Researcher: The target is a YerC/YecD family TrpR-related protein from Pseudomonadota, possibly just one domain of it, and the binder is a nanobody.

Target sequence: MLADDLAEAIALLRNAGDARALLADLCTPAEVHSLAERWQVAKLLDAGAMTYREIHDATGVSTTTIVRVARFLRQENNGGYRMLLDRVGGKL

Starting nanobody: QVQLQESGGGLVQPGGSLRLSCAASGSTYRILTMGWYRQPPGKQREWVATIFYDGTAYYADSVKGRFAISRDNAKNTVYLQMNDLKPEDTAVYYCNANVRGKNSWGQGTQVTVSS

This is the structural model for those sequences.
Amino acid sequence: MLADDLAEAIALLRNAGDARALLADLCTPAEVHSLAERWQVAKLLDAGAMTYREIHDATGVSTTTIVRVARFLRQENNGGYRMLLDRVGGKL
Amino acid sequence: QVQLQESGGGLVQPGGSLRLSCAASGSTYRILTMGWYRQPPGKQREWVATIFYDGTAYYADSVKGRFAISRDNAKNTVYLQMNDLKPEDTAVYYCNANVRGKNSWGQGTQVTVSS
């Protein structure tokens, strides 16, 4: 499947520089921006103490997007956000 | 369990400044997110500012340009520099930290802005 082939290619990235280069080639600037916004929203939602309105006011990200990110962080069982949030907050 | 200790509250005149501090202890993990919330008299608690481990910060509209959040990762301490204080900033200020999806709260420190 096309998505699985892409996932295997992404798994070959070694560092942030590789990831930035791939995103720059693979995505439009608007697509990169949208992905970056969802990641910031995931971090704010994981903090767990802001309302959706507060997140919208702070970031400008639509409430629809915030609700979708919250669903994937908290309800869906893909685990992508959770896995990466845990790695960013890893052991000292 | 992360323990949070706030300090720096007090009484100040309108236009004045205060600096709040909050030290976190008891975590073997990076504290990804730290923040400040406040509860004005007779009102529900509201968000003030959040800072990530990498220093990225967000502010409530009511405090943008007047308040600055910062953190010292080596000390697990978050700060809130509050300038141009107004009577409506009067509240109990709470420190918050999130470690691997779990929230911890401080005891609160009183800030009173009055003539």
């Amino acid at each position: 499947m096309l998505a699985d082939d892409l996932a295997e290619a992404i798994a070959l990235l070694r560092n942030a520089g590789d990831a930035r280069a791939l995103l720059a080639d693979l995505c439009t600037p608007a697509e990169v921006h949208s992905l970056a916004e969802r990641w910031q929203v995931a971090k704010l939602l994981d903090a767990g103490a802001m309302t959706y309105r507060e997140i919208h006011d702070a970031t400008g990200v639509s409430t629809t997007t915030i609700v979708r990110v919250a669903r994937f962080l908290r309800q869906e069982n893909n685990g992508g956000y959770r896995m990466l949030l845990d790695r960013v907050g890893g052991k000292l | 369990q992360v323990q949070l200790q706030e300090s720096g509250g007090g009484l100040v005149q309108p236009g004045g400044s205060l600096r709040l501090s909050c030290a976190a202890s008891g975590s073997t993990y990076r504290i990804l997110t730290m923040g400040w919330y406040r509860q004005p008299p007779g009102k529900q608690r509201e968000w003030v500012a959040t800072i990530f481990y990498d220093g990225t910060a967000y502010y409530a509209d009511s405090v943008k340009g007047r308040f600055a959040i910062s953190r010292d990762n080596a000390k697990n301490t978050v700060y809130l520099q509050m300038n141009d204080l107004k009577p409506e900033d009067t509240a109990v200020y709470y420190c918050n930290a999130n470690v691997r999806g779990k929230n911890s709260w401080g005891q609160g420190t009183q800030v009173t802005v009055s003539s």

Where is the site?

Modeller: It spans the target's helical stretches Gln40 to Ala47, Glu54 to Ala58 and Asp86 to Gly89, plus the loops Gly48 to Met50 and Gly90 to Leu92. Both chains are numbered sequentially, without an antibody scheme. All structures and outcomes here are computed, and none is measured. Each round mutates the template, meaning the best design so far.

Researcher: I'm planning to introduce L32V in CDR1, where Leu32 rests on the target's Val88. What happens to predicted binding?

Modeller: Predicted binding stays put, and so does the template. Valine still reaches Val88, so a shorter hydrophobic side chain seems sufficient, though the binder's Arg30 loses its packing on the target's Leu92.

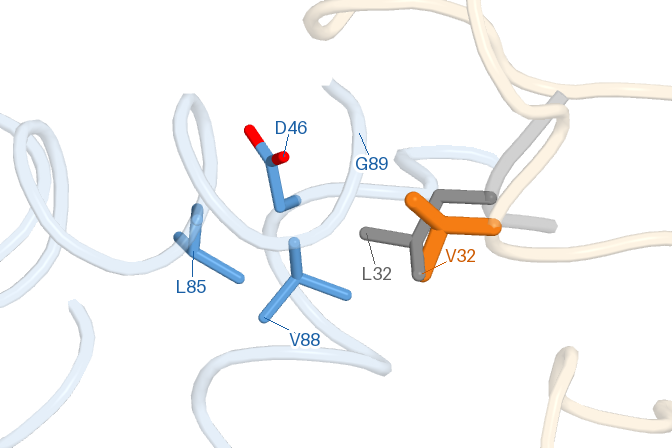
L32V near the target's Val88 and Gly89, with the old side chain gray, the new one orange and target residues blue. In every panel, a dashed line is a polar contact in that particular model; the text counts only contacts that most of the models share.

Researcher: Phe52 in CDR2 lies against the target's Lys43 and Leu44. Which direction does the computed affinity move with F52Y?

Modeller: Downward, in the prediction. Tyrosine keeps Lys43 but trades Leu44 for Val88, and the binder's Arg100 loses its salt bridge to the target's Asp86. The added hydroxyl may suit this greasy spot poorly.

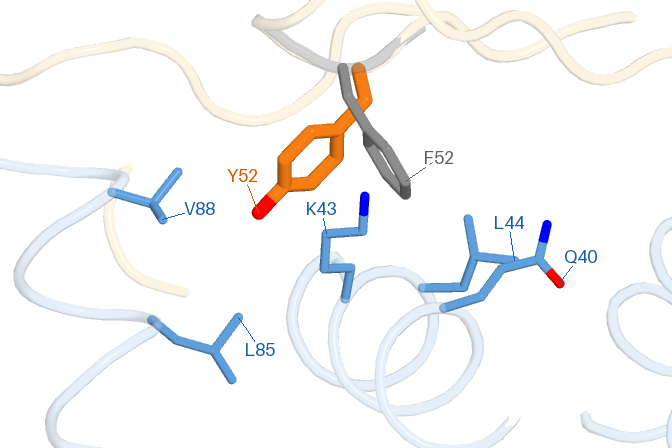
F52Y with the target's Lys43, Leu44 and Val88.

Researcher: Give me a call on T28I/Y58L: keep, cut, or indifferent? Thr28 in CDR1 bonds backbone to backbone with the target's Leu92. Tyr58 in CDR2 hydrogen-bonds to its Gln40 and touches Leu44, Ala58 and Thr59.

Modeller: Keep; predicted binding improves, and this becomes the template. Ile28 retains the backbone bond and adds packing on Lys91. Leu58 holds only Leu44 and Ala58, while the binder's Phe52 picks up Gln40. Hydrophobic packing may outweigh the lost hydrogen bond, but neither mutation can take the credit alone.

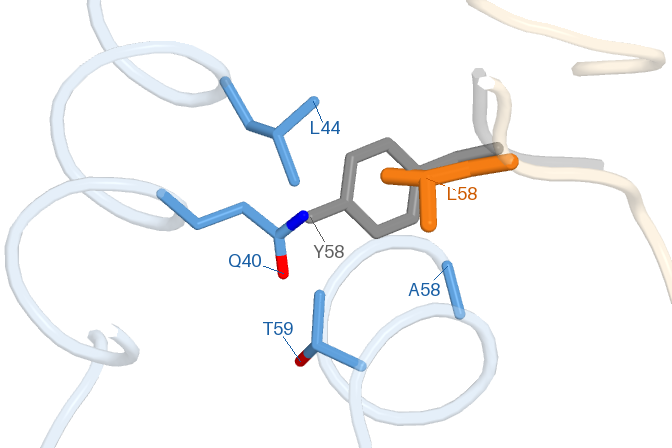
Y58L among the target's Gln40, Leu44, Ala58 and Thr59.

Researcher: Tyr29 in CDR1 covers the target's Gly90 and Lys91, and Phe52 now meets its Gln40, Lys43 and Leu44. Is Y29N/F52M predicted to bind less well than the template?

Modeller: Yes, less well, by prediction. Asn29 only grazes its partners, Met52 misses Gln40, and CDR1 rearranges its backbone bonds, losing the one to Leu92. Removing either ring could be responsible.

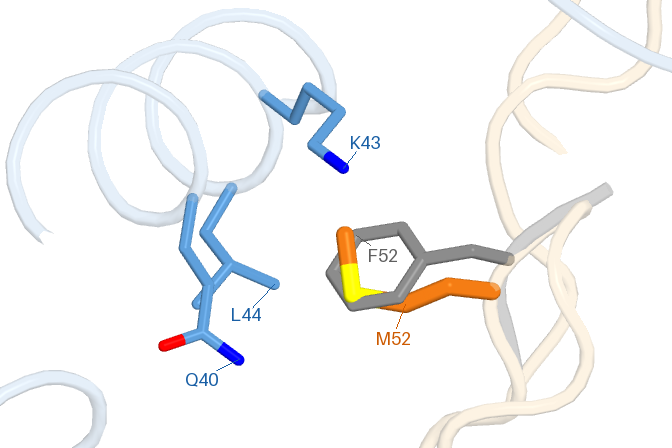
F52M beside the target's Gln40, Lys43 and Leu44.

Researcher: Next is N98G in CDR3. Asn98 touches the target's Ala47 and hydrogen-bonds to the backbone of its Asp46 and Ala47. What happens to modelled binding?

Modeller: Predicted binding increases, so Gly98 joins the template. It makes no lasting contact, while the binder's framework Tyr37 gains the target's Met50. The contacts hardly explain the gain; perhaps removing the side chain relieves crowding at the helix end.

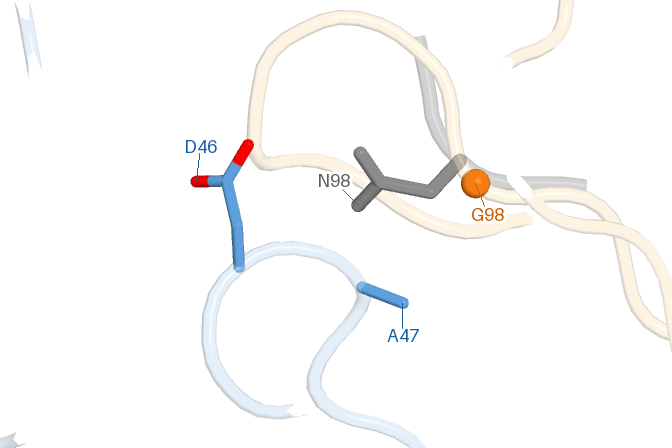
N98G next to the target's Asp46 and Ala47.

Researcher: The binder's Ala57, in CDR2, has no stable contact with the target. Which way does the predicted affinity go with A57P?

Modeller: Nowhere; the modelled affinity holds level, and the template stands. Proline also stays clear of the target, and the loop apparently tolerates its rigidity.

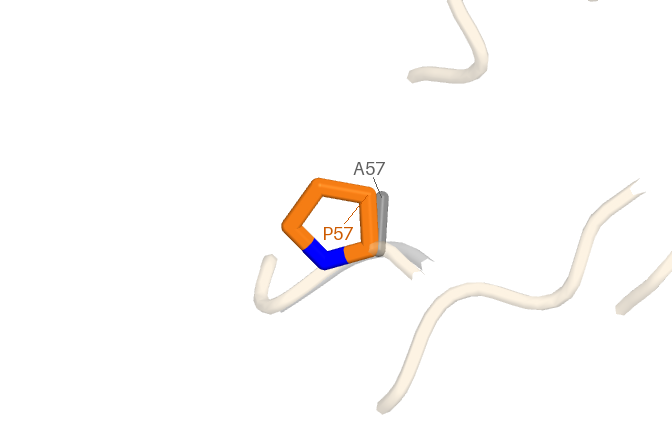
A57P, with no target residue close enough to be drawn.

Researcher: What's your call on Y29I, replacing the ring that sits on the target's Gly90 and Lys91?

Modeller: Indifferent; predicted binding is flat, so Tyr29 stays. Isoleucine touches only Gly90. CDR1 loses backbone bonds to Leu92 and Gly90 but forms one to Gly89, suggesting that this stretch can pair in more than one way.

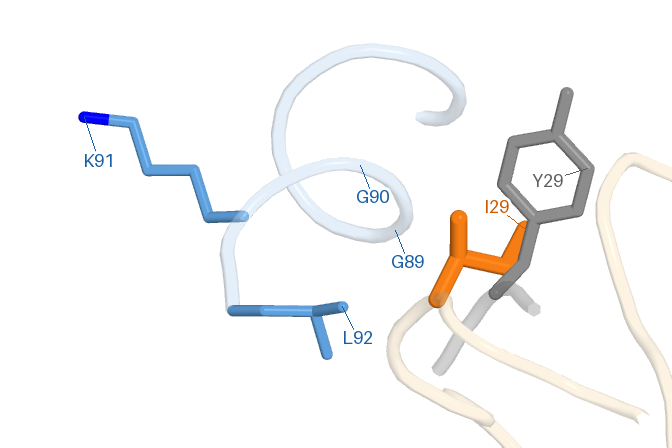
Y29I along the target's Gly89 to Leu92.

Researcher: Would F52L/V99S be expected to bind less well? Phe52 contacts the target's Gln40, Lys43 and Leu44, while Val99 in CDR3 has no regular partner.

Modeller: Yes, that is the prediction. Leu52 keeps Lys43 and Leu44 but not Gln40, and Ser99 makes a backbone bond with the target's Ala47. The binder's Tyr37 swaps packing on Ala49 and Met50 for hydrogen bonds. The new bonds apparently don't compensate, though the blame can't be divided.

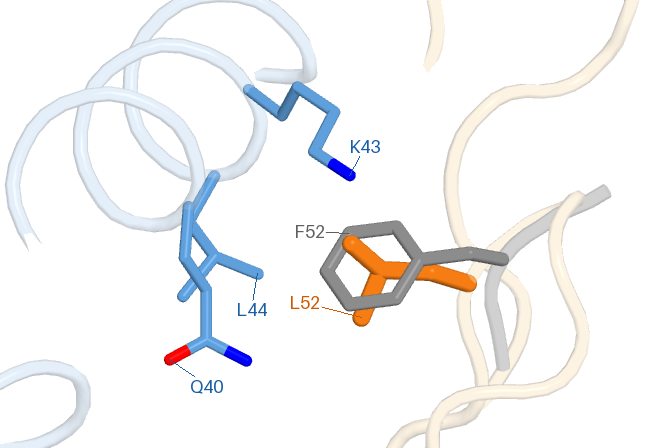
F52L facing the target's Gln40, Lys43 and Leu44.

Researcher: Suppose I introduce T33E in CDR1, where Thr33 sits on the target's Ala47. What happens?

Modeller: Predicted binding decreases sharply. Glutamate still touches Ala47 but finds no salt bridge. Pressing a longer, charged side chain against a methyl group probably costs it water with nothing in return.

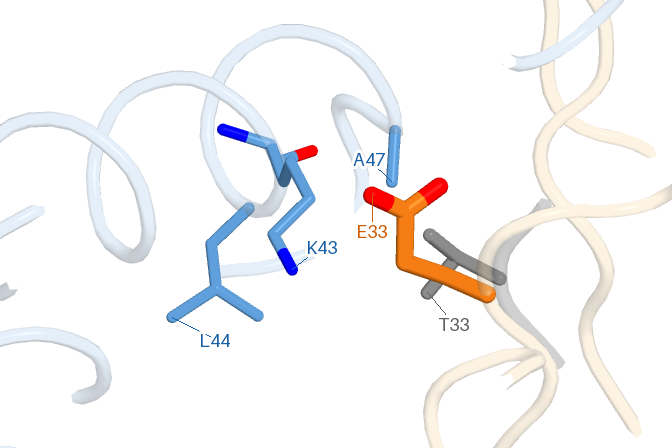
T33E near the target's Lys43, Leu44 and Ala47.

Researcher: Where does the computed affinity move with F52L/G55L? Phe52 has its usual contacts with the target's Gln40, Lys43 and Leu44, and Gly55, also in CDR2, has none.

Modeller: Downward, as modelled. Leu52 merely brushes Lys43 and Leu44, and Leu55 finds no partner. The binder's Asp54 gains a salt bridge to Lys43, but that seems not to offset the thinner packing.

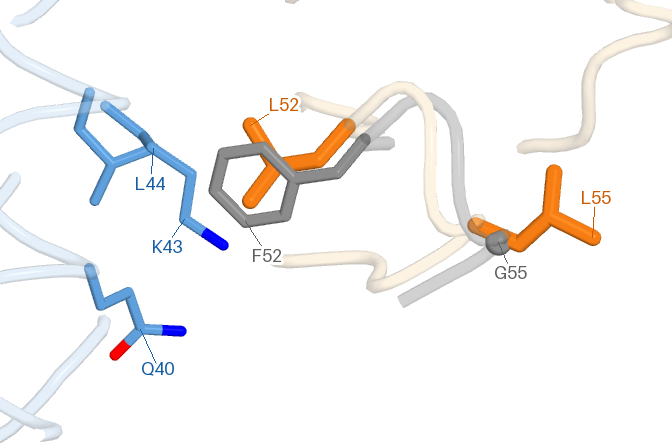
F52L/G55L with the target's Gln40, Lys43 and Leu44.

Researcher: Keep, cut, or indifferent on L58T? The binder's Leu58 nestles against the target's Leu44 and Ala58.

Modeller: Cut; predicted binding worsens. Threonine scarcely reaches Ala58 and loses Leu44, and the binder's Phe52 comes off Gln40. It is probably too short and polar to cover this hydrophobic patch.

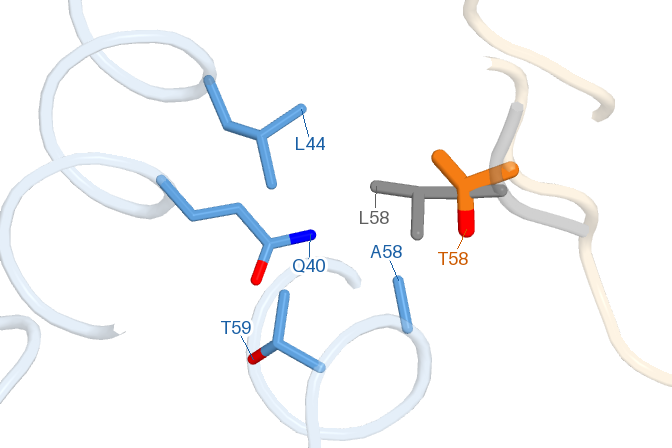
L58T among the target's Gln40, Leu44, Ala58 and Thr59.

Researcher: Is F52L/G55L/N103V predicted to bind less well than the template? Phe52 touches the target's Gln40, Lys43 and Leu44, Gly55 touches nothing, and Asn103 in CDR3 hydrogen-bonds to the backbone of its Ala47.

Modeller: No, it is predicted to bind better, and all three enter the template. Val103 packs on the target's Ala49, Leu52 rests on Lys43 and Leu44, and Leu55 remains free. The binder's Leu32 gains Ala47, and its Tyr37 hydrogen-bonds to the target's Glu54 and Ala49 backbone. Since F52L/G55L alone fares worse, N103V makes the difference in this background, plausibly because valine suits a small nonpolar surface.

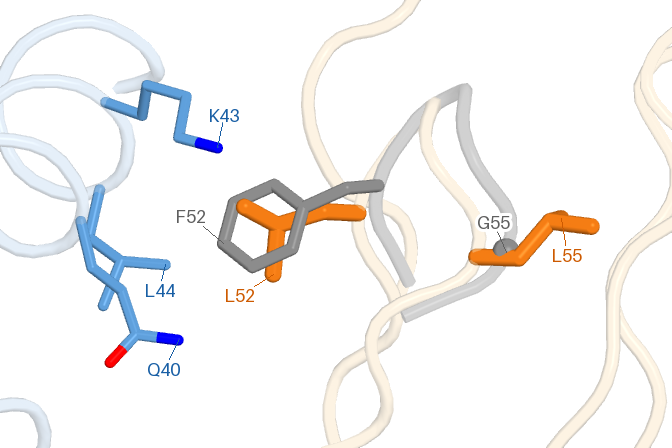
F52L/G55L beside the target's Gln40, Lys43 and Leu44.

Researcher: I'm planning T33V/G98D. Thr33 touches the target's Ala47, and Gly98 now just skims its Ala47 and Ala49. What happens to modelled binding?

Modeller: Predicted binding drops a long way. Both new residues touch Ala47, but Asp98 lies close to the target's Asp46, and the binder's Tyr37 loses the target's Glu54. Repulsion between the aspartates is a likely cause, although Val33 may contribute.

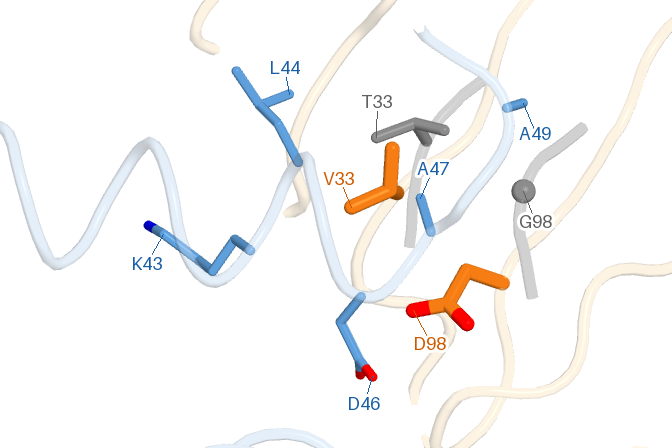
T33V/G98D near the target's Asp46, Ala47 and Ala49.

Researcher: Leu32 now contacts the target's Lys43 and Ala47, and Leu52 its Lys43 and Leu44. Which direction does the modelled affinity take with L32F/L52Y?

Modeller: Steeply downward, in the prediction. Phe32 adds Val88, but Tyr52 retains only Leu44, and the binder's Asp54 loses its salt bridge to Lys43. Two rings may crowd that lysine, though their effects can't be separated.

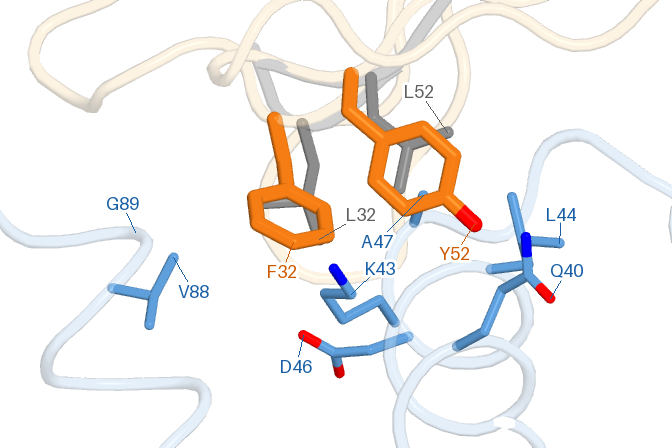
L32F/L52Y around the target's Lys43, Leu44, Ala47 and Val88.

Researcher: Give me a call on D54Y in CDR2, where Asp54 pairs with the target's Lys43.

Modeller: Cut; predicted binding worsens. Tyrosine lies on the target's Val88 instead, and the binder's Trp47 loses the target's Asp57. The new packing seems a poor exchange for the salt bridge.

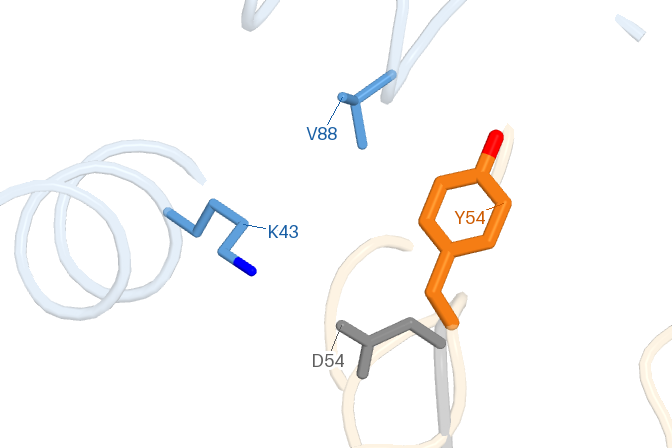
D54Y with the target's Lys43 and Val88.

Researcher: Would L32M/L52Q/D54E be expected to bind less well? All three old residues engage the target's Lys43, with Leu32 also on Ala47 and Leu52 on Leu44.

Modeller: Yes, less well, as computed. Glu54 on the binder preserves the salt bridge, but Met32 shifts to Val88 and Gly89, and polar Gln52 makes only glancing contact. Lost hydrophobic cover on the helix is a plausible cause, with no single mutation isolated.

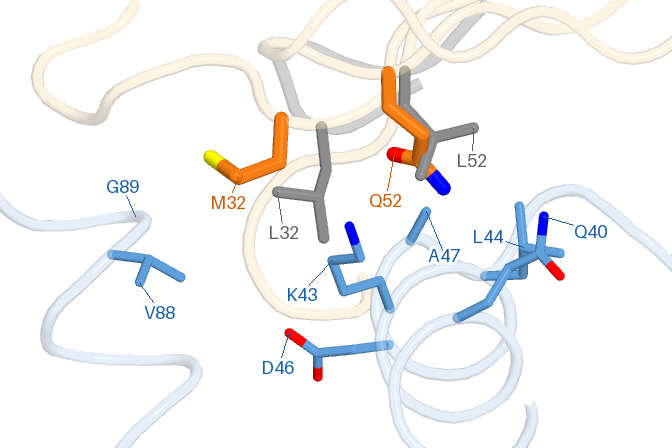
L32M/L52Q near the target's Lys43, Leu44, Ala47, Val88 and Gly89.

Researcher: Which design comes out best overall?

Modeller: The one carrying T28I/F52L/G55L/Y58L/N98G/N103V. It is predicted to bind far better than the start, with a confidently modelled interface.

Final nanobody: QVQLQESGGGLVQPGGSLRLSCAASGSIYRILTMGWYRQPPGKQREWVATILYDLTALYADSVKGRFAISRDNAKNTVYLQMNDLKPEDTAVYYCNAGVRGKVSWGQGTQVTVSS

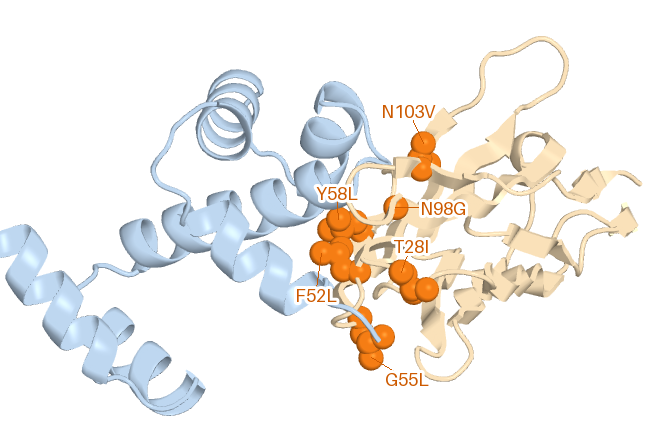
The final complex, with the target pale blue, the binder pale orange and side chains that differ from the start as orange spheres.

Researcher: So what does this target want from a binder?

Modeller: The predictions favor moderately sized hydrophobic side chains: binder Leu58 on the target's Leu44 and Ala58, Leu32 on Lys43 and Ala47, and Val103 on Ala49. Position 52 covers Lys43 and Leu44, with leucine coming out ahead only alongside Val103; Leu55 shows no benefit of its own. The binder's Asp54 supplies a negative charge for Lys43, while small Thr33 and Gly98 leave room around Ala47.

Backbone bonds hold the edges, from the binder's Ile28 and Arg30 to the target's tail, and from its Val99 and Gly101 to the helix end at Asp46 and Ala47. Framework Tyr37 and Trp47 engage the target from Ala49 to Ala58.

The predictions argue against acidic residues at binder positions 33 and 98, tyrosine or glutamine at 52, a short polar residue at 58, and giving up the charge at 54, though the evidence against Asp98 and Gln52 comes only from combined mutations.